Q: The target is the acyl-coenzyme A thioesterase THEM4 from Chloroflexota.

Target sequence: MKIKQPNSDTCFVCGRNNPHGLYVTFYDNGRNEVTATHTIPEAYAGYPGVVHGGIVAALLDEVVARVSMIGDPHHFMMSVKLQVKYRHPVPTETPLTAVGRIIKLRGRLGKAVGEIRLPDGTIAAEAEMTLADLPEEMLANSDLEALGWRVDA

Starting minibinder: NYLGLSKEEFDELVSDLRAILNFAFYPHGEIAKRNDKEETARSLIKYITDSLADFQEMNGLSEAQLILVIKKVLQ

The predicted pose of the binder on its target:
Amino acid sequence: MKIKQPNSDTCFVCGRNNPHGLYVTFYDNGRNEVTATHTIPEAYAGYPGVVHGGIVAALLDEVVARVSMIGDPHHFMMSVKLQVKYRHPVPTETPLTAVGRIIKLRGRLGKAVGEIRLPDGTIAAEAEMTLADLPEEMLANSDLEALGWRVDA
Amino acid sequence: NYLGLSKEEFDELVSDLRAILNFAFYPHGEIAKRNDKEETARSLIKYITDSLADFQEMNGLSEAQLILVIKKVLQ
């Protein structure tokens, strides 16, 4: 069964109130994977008909980092290293599947991978990520209400 | 190979640990605004110590392998 994850107010990827953002909704399987299905408009193209590589990277960064929230939507980790491999052009105006998967989570650290799938099953882009917990002192400054961190309807 | 690690494995471990430790220093400016310098240093040392232990276990490293990676990061 899919478990819907929270969105924030202004994040470029998940923010419900960012007029320049993607507003992607994410689900997890309660175990090891986060997924999203999303169509990226031509407005975010690099070359005509092709999603800009920076936008592909932003989607991968979000879907992969969200693996820390499986089972605990308030467990925030930072992406401290992201590597993206672009295998095929990612078409605009086409339903994409983004997947993030845990490789290892141990204490304050994590390693995760991700991919962007085209409708025909082609893996168009891949990511590897190293994650680290936010220091407790930074979490003490967090305000989930100010972020608007909640599951949307 | 470096203590049983391939060059590719070793380089990736070094890159990962470097990123983790660089991130560990990120909060010191904010912590120092609220706390004295000794408190900030203790918090940072704890974060680094715990992160090294987690790194070792997450990657299945022997003590000798971990030390080799740390030495490369510190060069």

All structures and binding changes here are computed predictions, with nothing measured in the lab.

The first round makes S15D, R34S and S51A in the binder. S15 hydrogen-bonds to target K81, S51 grazes target R108 and L109, and R34 has no steady contact. Do these substitutions weaken binding?

A: No, predicted binding looks unaffected. D15 forms a salt bridge with K81, apparently an even trade for the hydrogen bond, and the other positions stay peripheral. The starting design remains the parent sequence, which changes only when a variant improves on it.

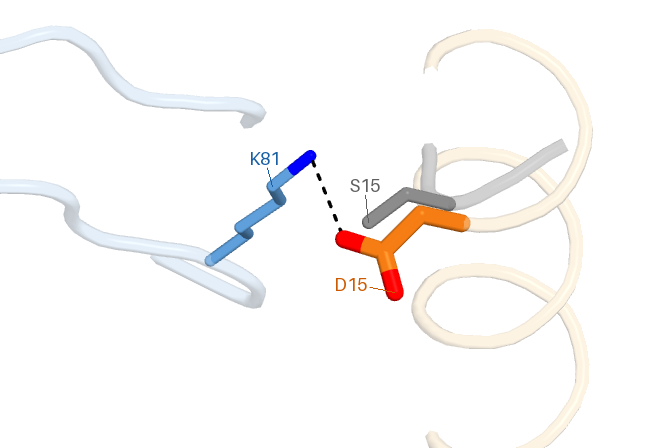
S15D beside target K81, with the old side chain gray, the new one orange and target residues blue. These views use one predicted model apiece and draw its polar contacts as dashes; the text follows the consensus of the predictions, so the two can differ.

Q: Next come A19M, Y26V and D54M. A19 rests on target V80, while Y26 has no steady contact. D54 lies against target R106, G107 and L109 and hydrogen-bonds to the R108 backbone. Could these weaken the interaction?

A: Yes, they are predicted to weaken it greatly, and the binder cannot be placed reliably. Methionine may crowd V80 at position 19, and at 54 it lacks a polar group for that hydrogen bond.

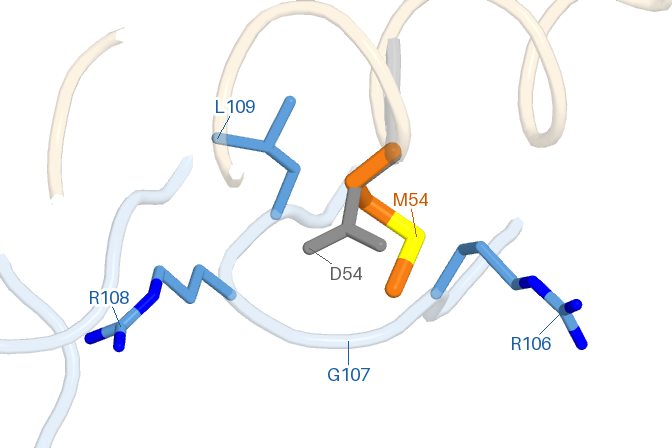
D54M, laid onto the earlier design's pose, with target R106, G107, R108 and L109.

Q: Do R34K, F55M and M58E disrupt association? F55 touches target L109. M58 nestles against target K104, R106, L109 and G110, with a backbone hydrogen bond to K104.

A: Yes, predicted association is severely disrupted, leaving no trustworthy pose. Glutamate might seem suited to these basic neighbours, but the patch probably needs nonpolar cover over L109, which two of these substitutions alter.

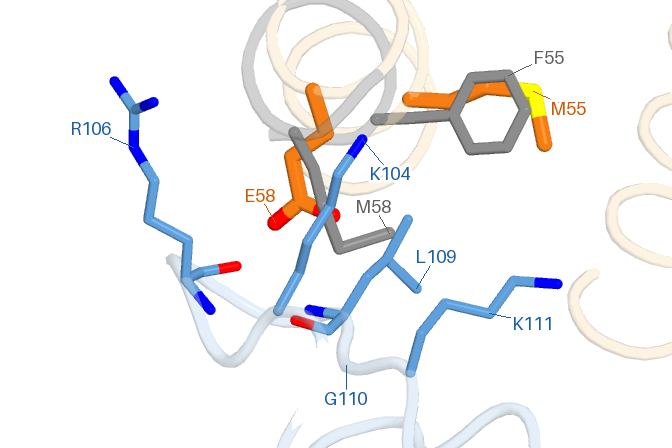
M58E and F55M with target K104, R106, L109, G110 and K111.

Q: S15I and E57Y replace the residues that hydrogen-bond to target K81 and form a salt bridge with target R106, respectively. Would this variant bind less well than the parent sequence?

A: Yes, less well in the prediction. Both new side chains touch the same partners without those polar bonds. Binder E12 also loses its salt bridge to target K111, and binder D16 its hydrogen bond to target T130, suggesting that isoleucine unsettles the neighbouring polar network.

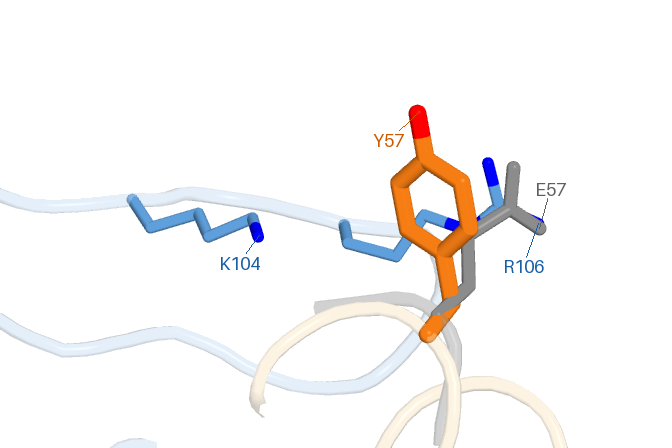
E57Y with target K104 and R106.

Q: A19L changes the alanine on target V80, and R34V a residue with no steady contact. Do they help or hurt?

A: They hurt predicted binding, and the pose becomes uncertain. Both larger residues tried at 19 have accompanied losses, so room over V80 may be limited, though R34V could contribute.

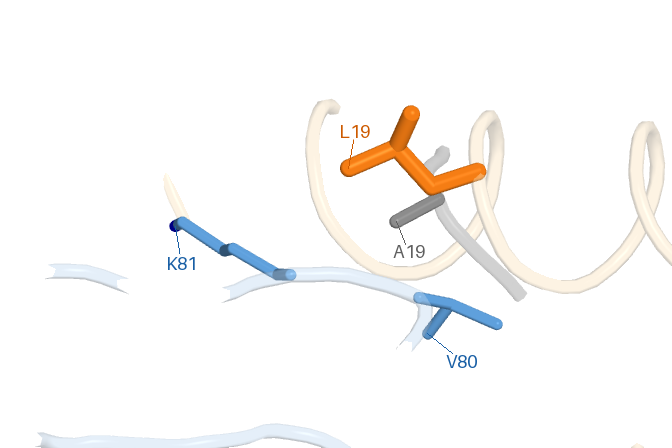
A19L with target V80 and K81.

Q: Now E12R, F23L and M58F. E12 forms salt bridges with target K81 and K111, near E128. F23 spans target M78, V80, A132, L134 and P135, and M58 covers the L109 patch. Do they weaken binding?

A: Yes, modelled binding weakens, with no dependable placement. Arginine faces two lysines, leucine offers less surface to a broad hydrophobic patch, and a rigid ring may fit poorly at 58. Any could be responsible.

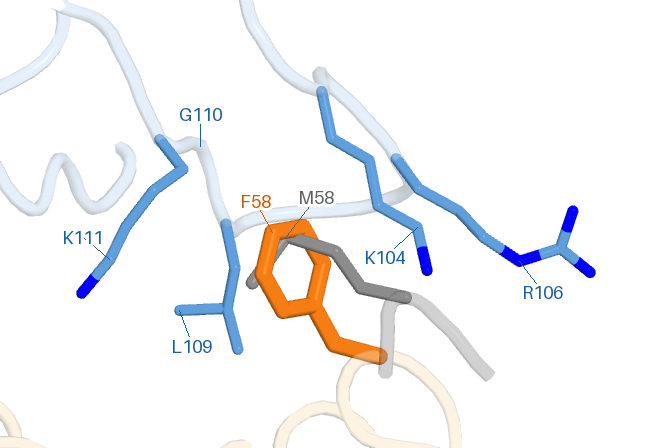
M58F with target K104, R106, L109, G110 and K111.

Q: Could I20M and R34Q weaken the interaction? I20 sits against target L109 and T130, while R34 is off the interface.

A: Yes, they likely weaken it, and the predicted pose is unreliable. Isoleucine's compact, branched shape may suit this spot better than a longer side chain, although I20M is not tested alone.

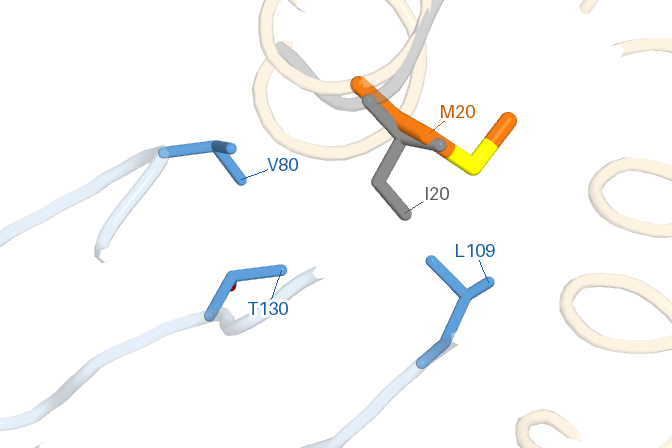
I20M with target V80, L109 and T130.

Q: D54Q, E57Y and M58E all change residues that touch target R106, including the one bonded to the R108 backbone. Do they disrupt association?

A: Yes, the prediction shows a large disruption and no settled pose. M58E again removes nonpolar cover, and glutamine may be too long to keep the hydrogen bond at 54.

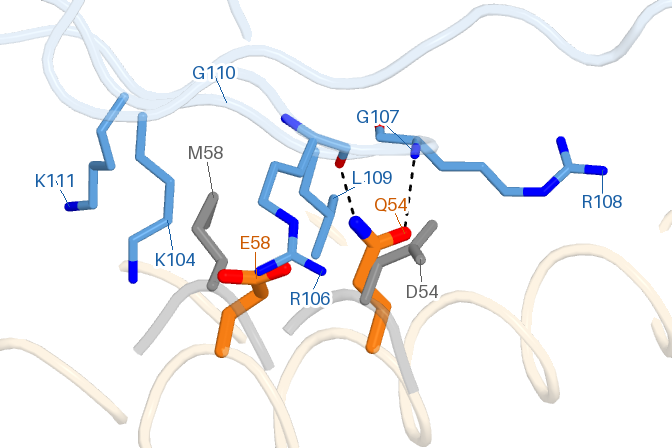
M58E and D54Q with target K104, R106, G107, R108, L109, G110 and K111.

Q: Would a variant with A19P, R34M and S43F bind less well? A19 meets target V80, R34 has no regular partner, and S43 hydrogen-bonds to target E137.

A: Yes, it is expected to bind far less well, and its position is unresolved. Proline probably distorts the first helix, while phenylalanine cannot donate a hydrogen bond to E137.

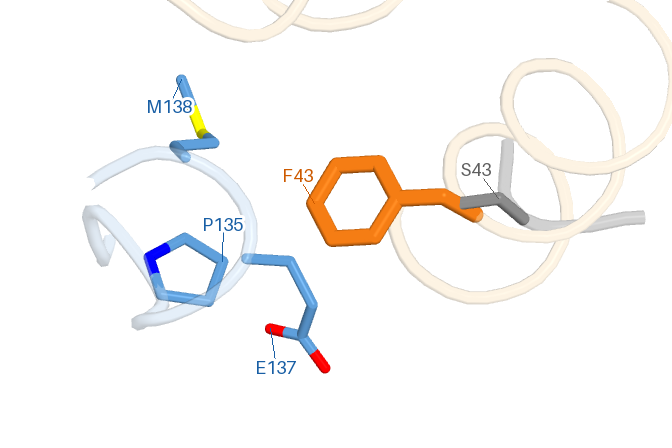
S43F with target P135, E137 and M138.

Q: Do E12Q, S43N and E57Y help or hurt? The old residues pair with target K81 and K111, with E137, and with R106, respectively.

A: Neither, by the prediction. Q12 only brushes K81, Q83 and K111, N43 keeps the hydrogen bond to E137, and Y57 leans on R106. Binder P27 loses touch with target P135. The salt bridges at 12 and 57 seem dispensable here, which makes S15I the likelier cause of the earlier loss alongside E57Y.

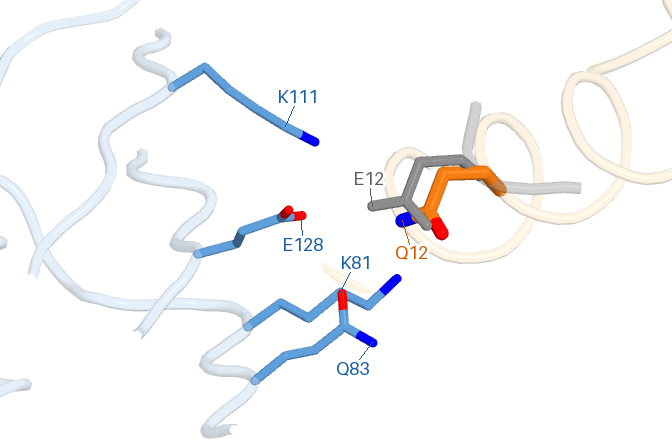
E12Q with target K81, Q83, K111 and E128.

Q: The next pair is S51A and D54N. S51 skims target R108 and L109, while D54 lies along the R106 to L109 stretch, bonded to the R108 backbone. Do they weaken binding?

A: No, they strengthen predicted binding, and this variant becomes the parent sequence. N54 keeps the aspartate's contacts, A51 just brushes L109, and binder Y47 gains packing on target D133. Since S51A appeared in an even round, D54N is the likelier contributor. Its amide may suit the target backbone better, but the contacts do not settle why.

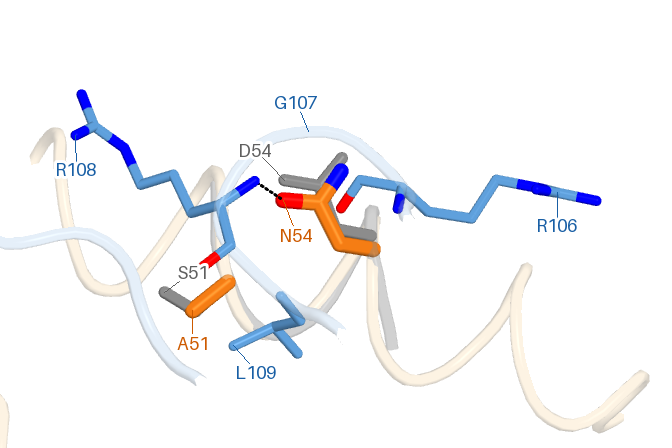
D54N and S51A with target R106, G107, R108 and L109.

Q: Could E30N, K46W and N54D weaken the interaction? E30 has no steady contact, K46 sits near the like-charged target R108, and N54 bonds to that residue's backbone.

A: Yes, they are predicted to weaken it sharply. N30 and W46 find no steady partner, and D54 keeps the hydrogen bond but leaves R106. Binder H28, Y47 and D50 lose packing on target P135, D133 and R108, respectively. Removing a repulsion at 46 apparently cannot offset this wider loosening.

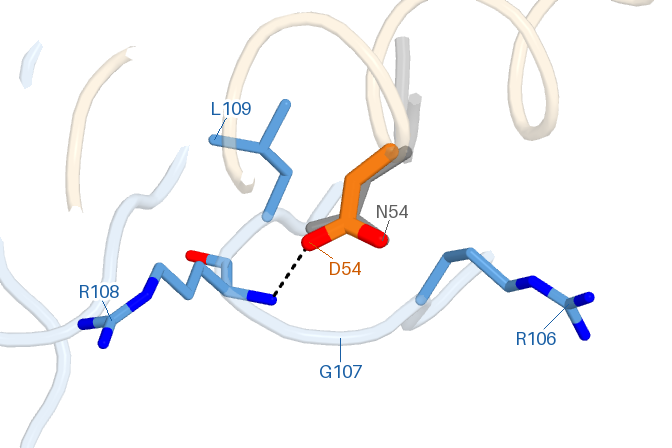
N54D with target R106, G107, R108 and L109.

Q: Do E12D, I20Y and R34Q disrupt association? In this parent sequence, E12 pairs with target K81, I20 rests on target L109 and T130, and R34 stays clear.

A: Yes, modelled association suffers badly, with no credible pose. Tyrosine may be too bulky at 20, consistent with the I20M round, although both rounds also contain R34Q.

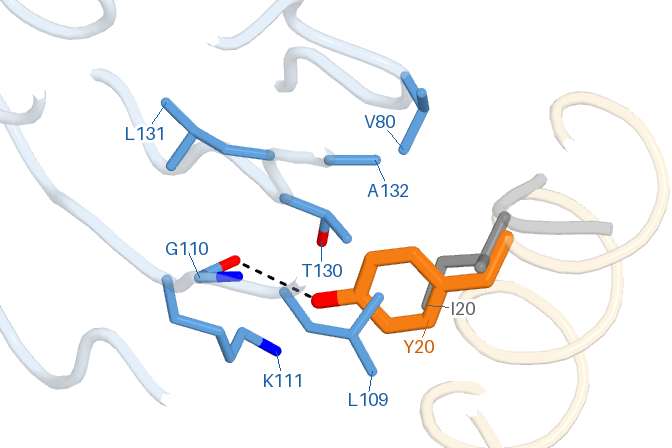
I20Y with target V80, L109, G110, K111, T130, L131 and A132.

Q: Would E12K, H28Y and N54D give a variant that binds less well? E12 pairs with target K81, H28 touches target P135, and N54 lines the R106 to L109 stretch.

A: Yes, less well as modelled. K12 forms a salt bridge with target E128 but sits near the like-charged K111, and binder D16 loses its bond to target T130. Y28 still touches P135, and D54 adds a salt bridge with R106. New salt bridges thus need not bring a gain, and both returns to D54 accompany losses.

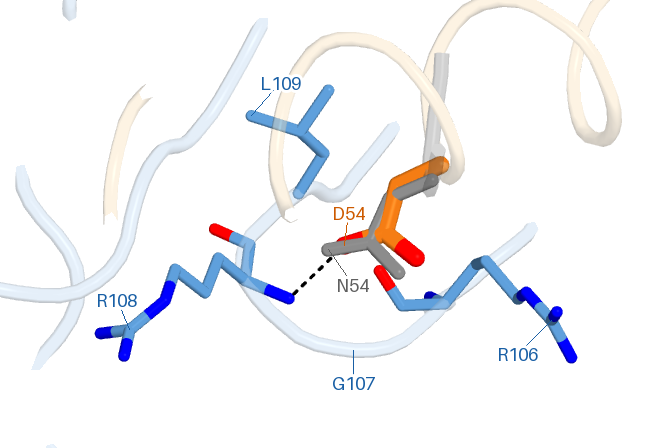
N54D with target R106, G107, R108 and L109.

Q: Do D16P and F55W help or hurt? D16 forms salt bridges with target K81 and K111 and hydrogen-bonds to T130. F55 lies on target L109.

A: They hurt predicted binding greatly, and no pose is convincing. Proline removes all those polar bonds and may kink the helix, while tryptophan may overfill the space beside L109.

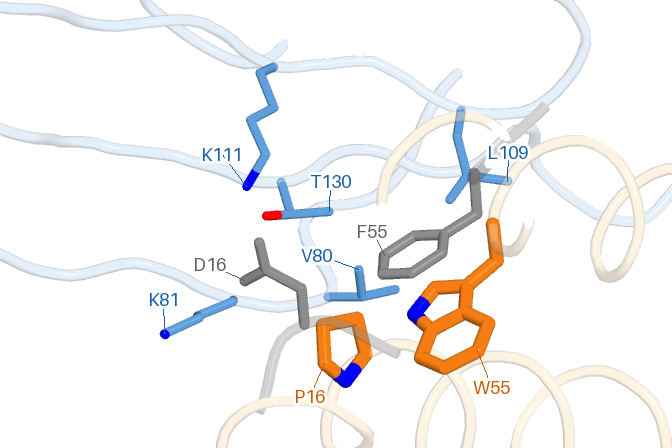
D16P and F55W with target V80, K81, L109, K111 and T130.

Q: Now E12R, I31V and D50N. E12 pairs with target K81, I31 touches target P135, E137 and M138, and D50 forms a salt bridge with target R108. Do they weaken binding?

A: Yes, computed binding falls steeply and the placement is doubtful. Every round with a positive residue at 12 has fared worse, plausibly through repulsion by the lysines. Shortening 31 and neutralising 50 may add to the loss.

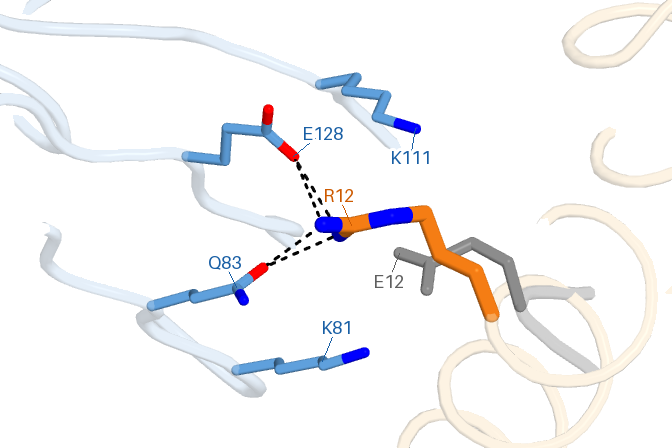
E12R with target K81, Q83, K111 and E128.

Q: Could S43N and Y47L weaken the interaction? S43 hydrogen-bonds to target E137. Y47 rests against target R108 and D133 and hydrogen-bonds to the D133 backbone.

A: Yes, a large weakening is predicted, without a reliable pose. S43N was tolerated earlier, so suspicion falls on Y47L, which removes both the ring and its hydroxyl.

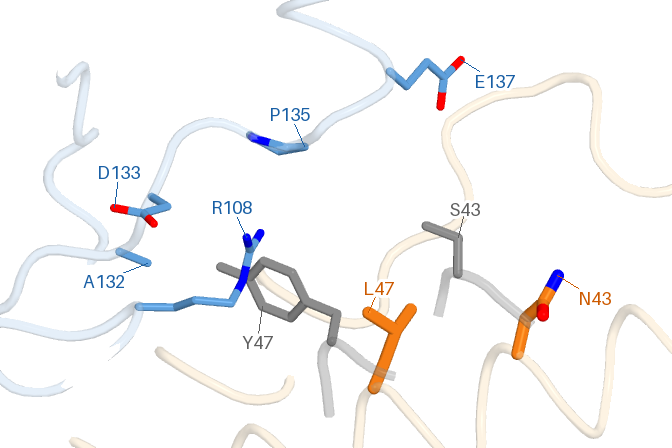
Y47L and S43N with target R108, A132, D133, P135 and E137.

Q: Do D16Y and E57K disrupt association? D16 engages target K81, K111 and T130, and E57 pairs with target R106.

A: Yes, predicted association is heavily disrupted and the binder's position is unclear. Losing the carboxylate at 16 again accompanies a large drop, though lysine at 57 may also repel R106.

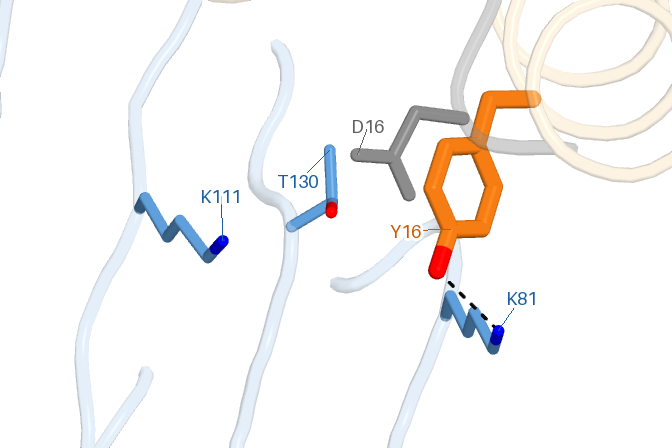
D16Y with target K81, K111 and T130.

Q: Would a variant with P27A, H28F and V69I bind less well than the parent sequence? P27 touches target P135 and M138, H28 touches P135, and V69, in the third helix, has no steady contact.

A: No, it is predicted to bind far better and becomes the parent sequence. A27 and F28 both rest on P135, while I69 stays off the target. Removing proline may relax the first helix, phenylalanine may suit P135's nonpolar ring, and isoleucine may firm up the binder's fold. The contacts change little, and no substitution can be credited alone.

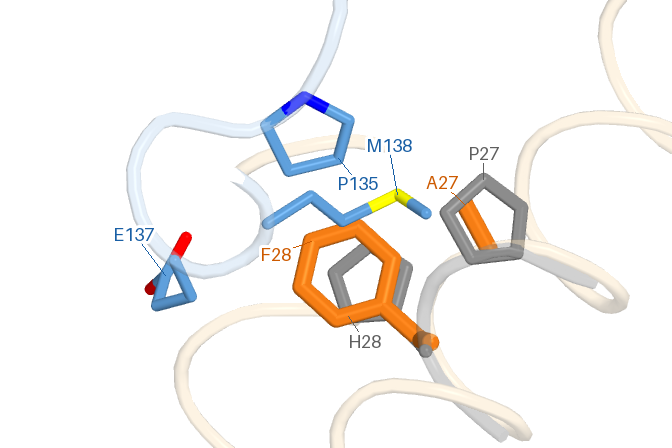
P27A and H28F with target P135, E137 and M138.

Q: Which design comes out best overall?

A: That one, carrying P27A, H28F, S51A, D54N and V69I. It has a confidently modelled interface and is predicted to bind far better than the start.

Its sequence is: NYLGLSKEEFDELVSDLRAILNFAFYAFGEIAKRNDKEETARSLIKYITDALANFQEMNGLSEAQLILIIKKVLQ

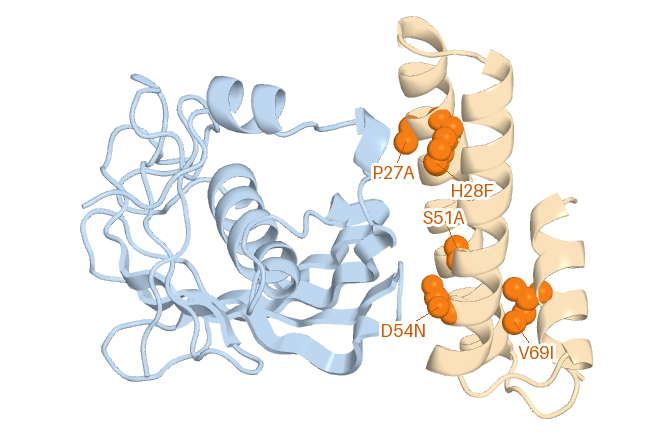
The whole final complex, with the target pale blue, the binder pale orange and side chains that differ from the start as orange spheres.

Q: What does this target want from a binder?

A: The predictions favor two helices with closely fitted nonpolar side chains and well-placed polar ones, though combined substitutions make each preference an inference.

On the binder's first helix, they favor an acidic D16 between target K81 and K111, a small A19 over V80, a branched I20 against L109 and T130, and an aromatic F23 across the patch from M78 to P135. Nonpolar A27, F28 and I31 gather around target P135.

On the second helix, they favor a hydrogen-bond donor at 43 for target E137, Y47 reaching the D133 backbone, an acidic D50 beside R108, a neutral N54 at the R108 backbone, and hydrophobic F55 and M58 over L109.

Binder positions 12, 15 and 57 allow some variation. The predictions disfavor positive charge at 12, extra bulk at 19 or 20, proline within the first helix, glutamate at 58, and replacing D16 or Y47.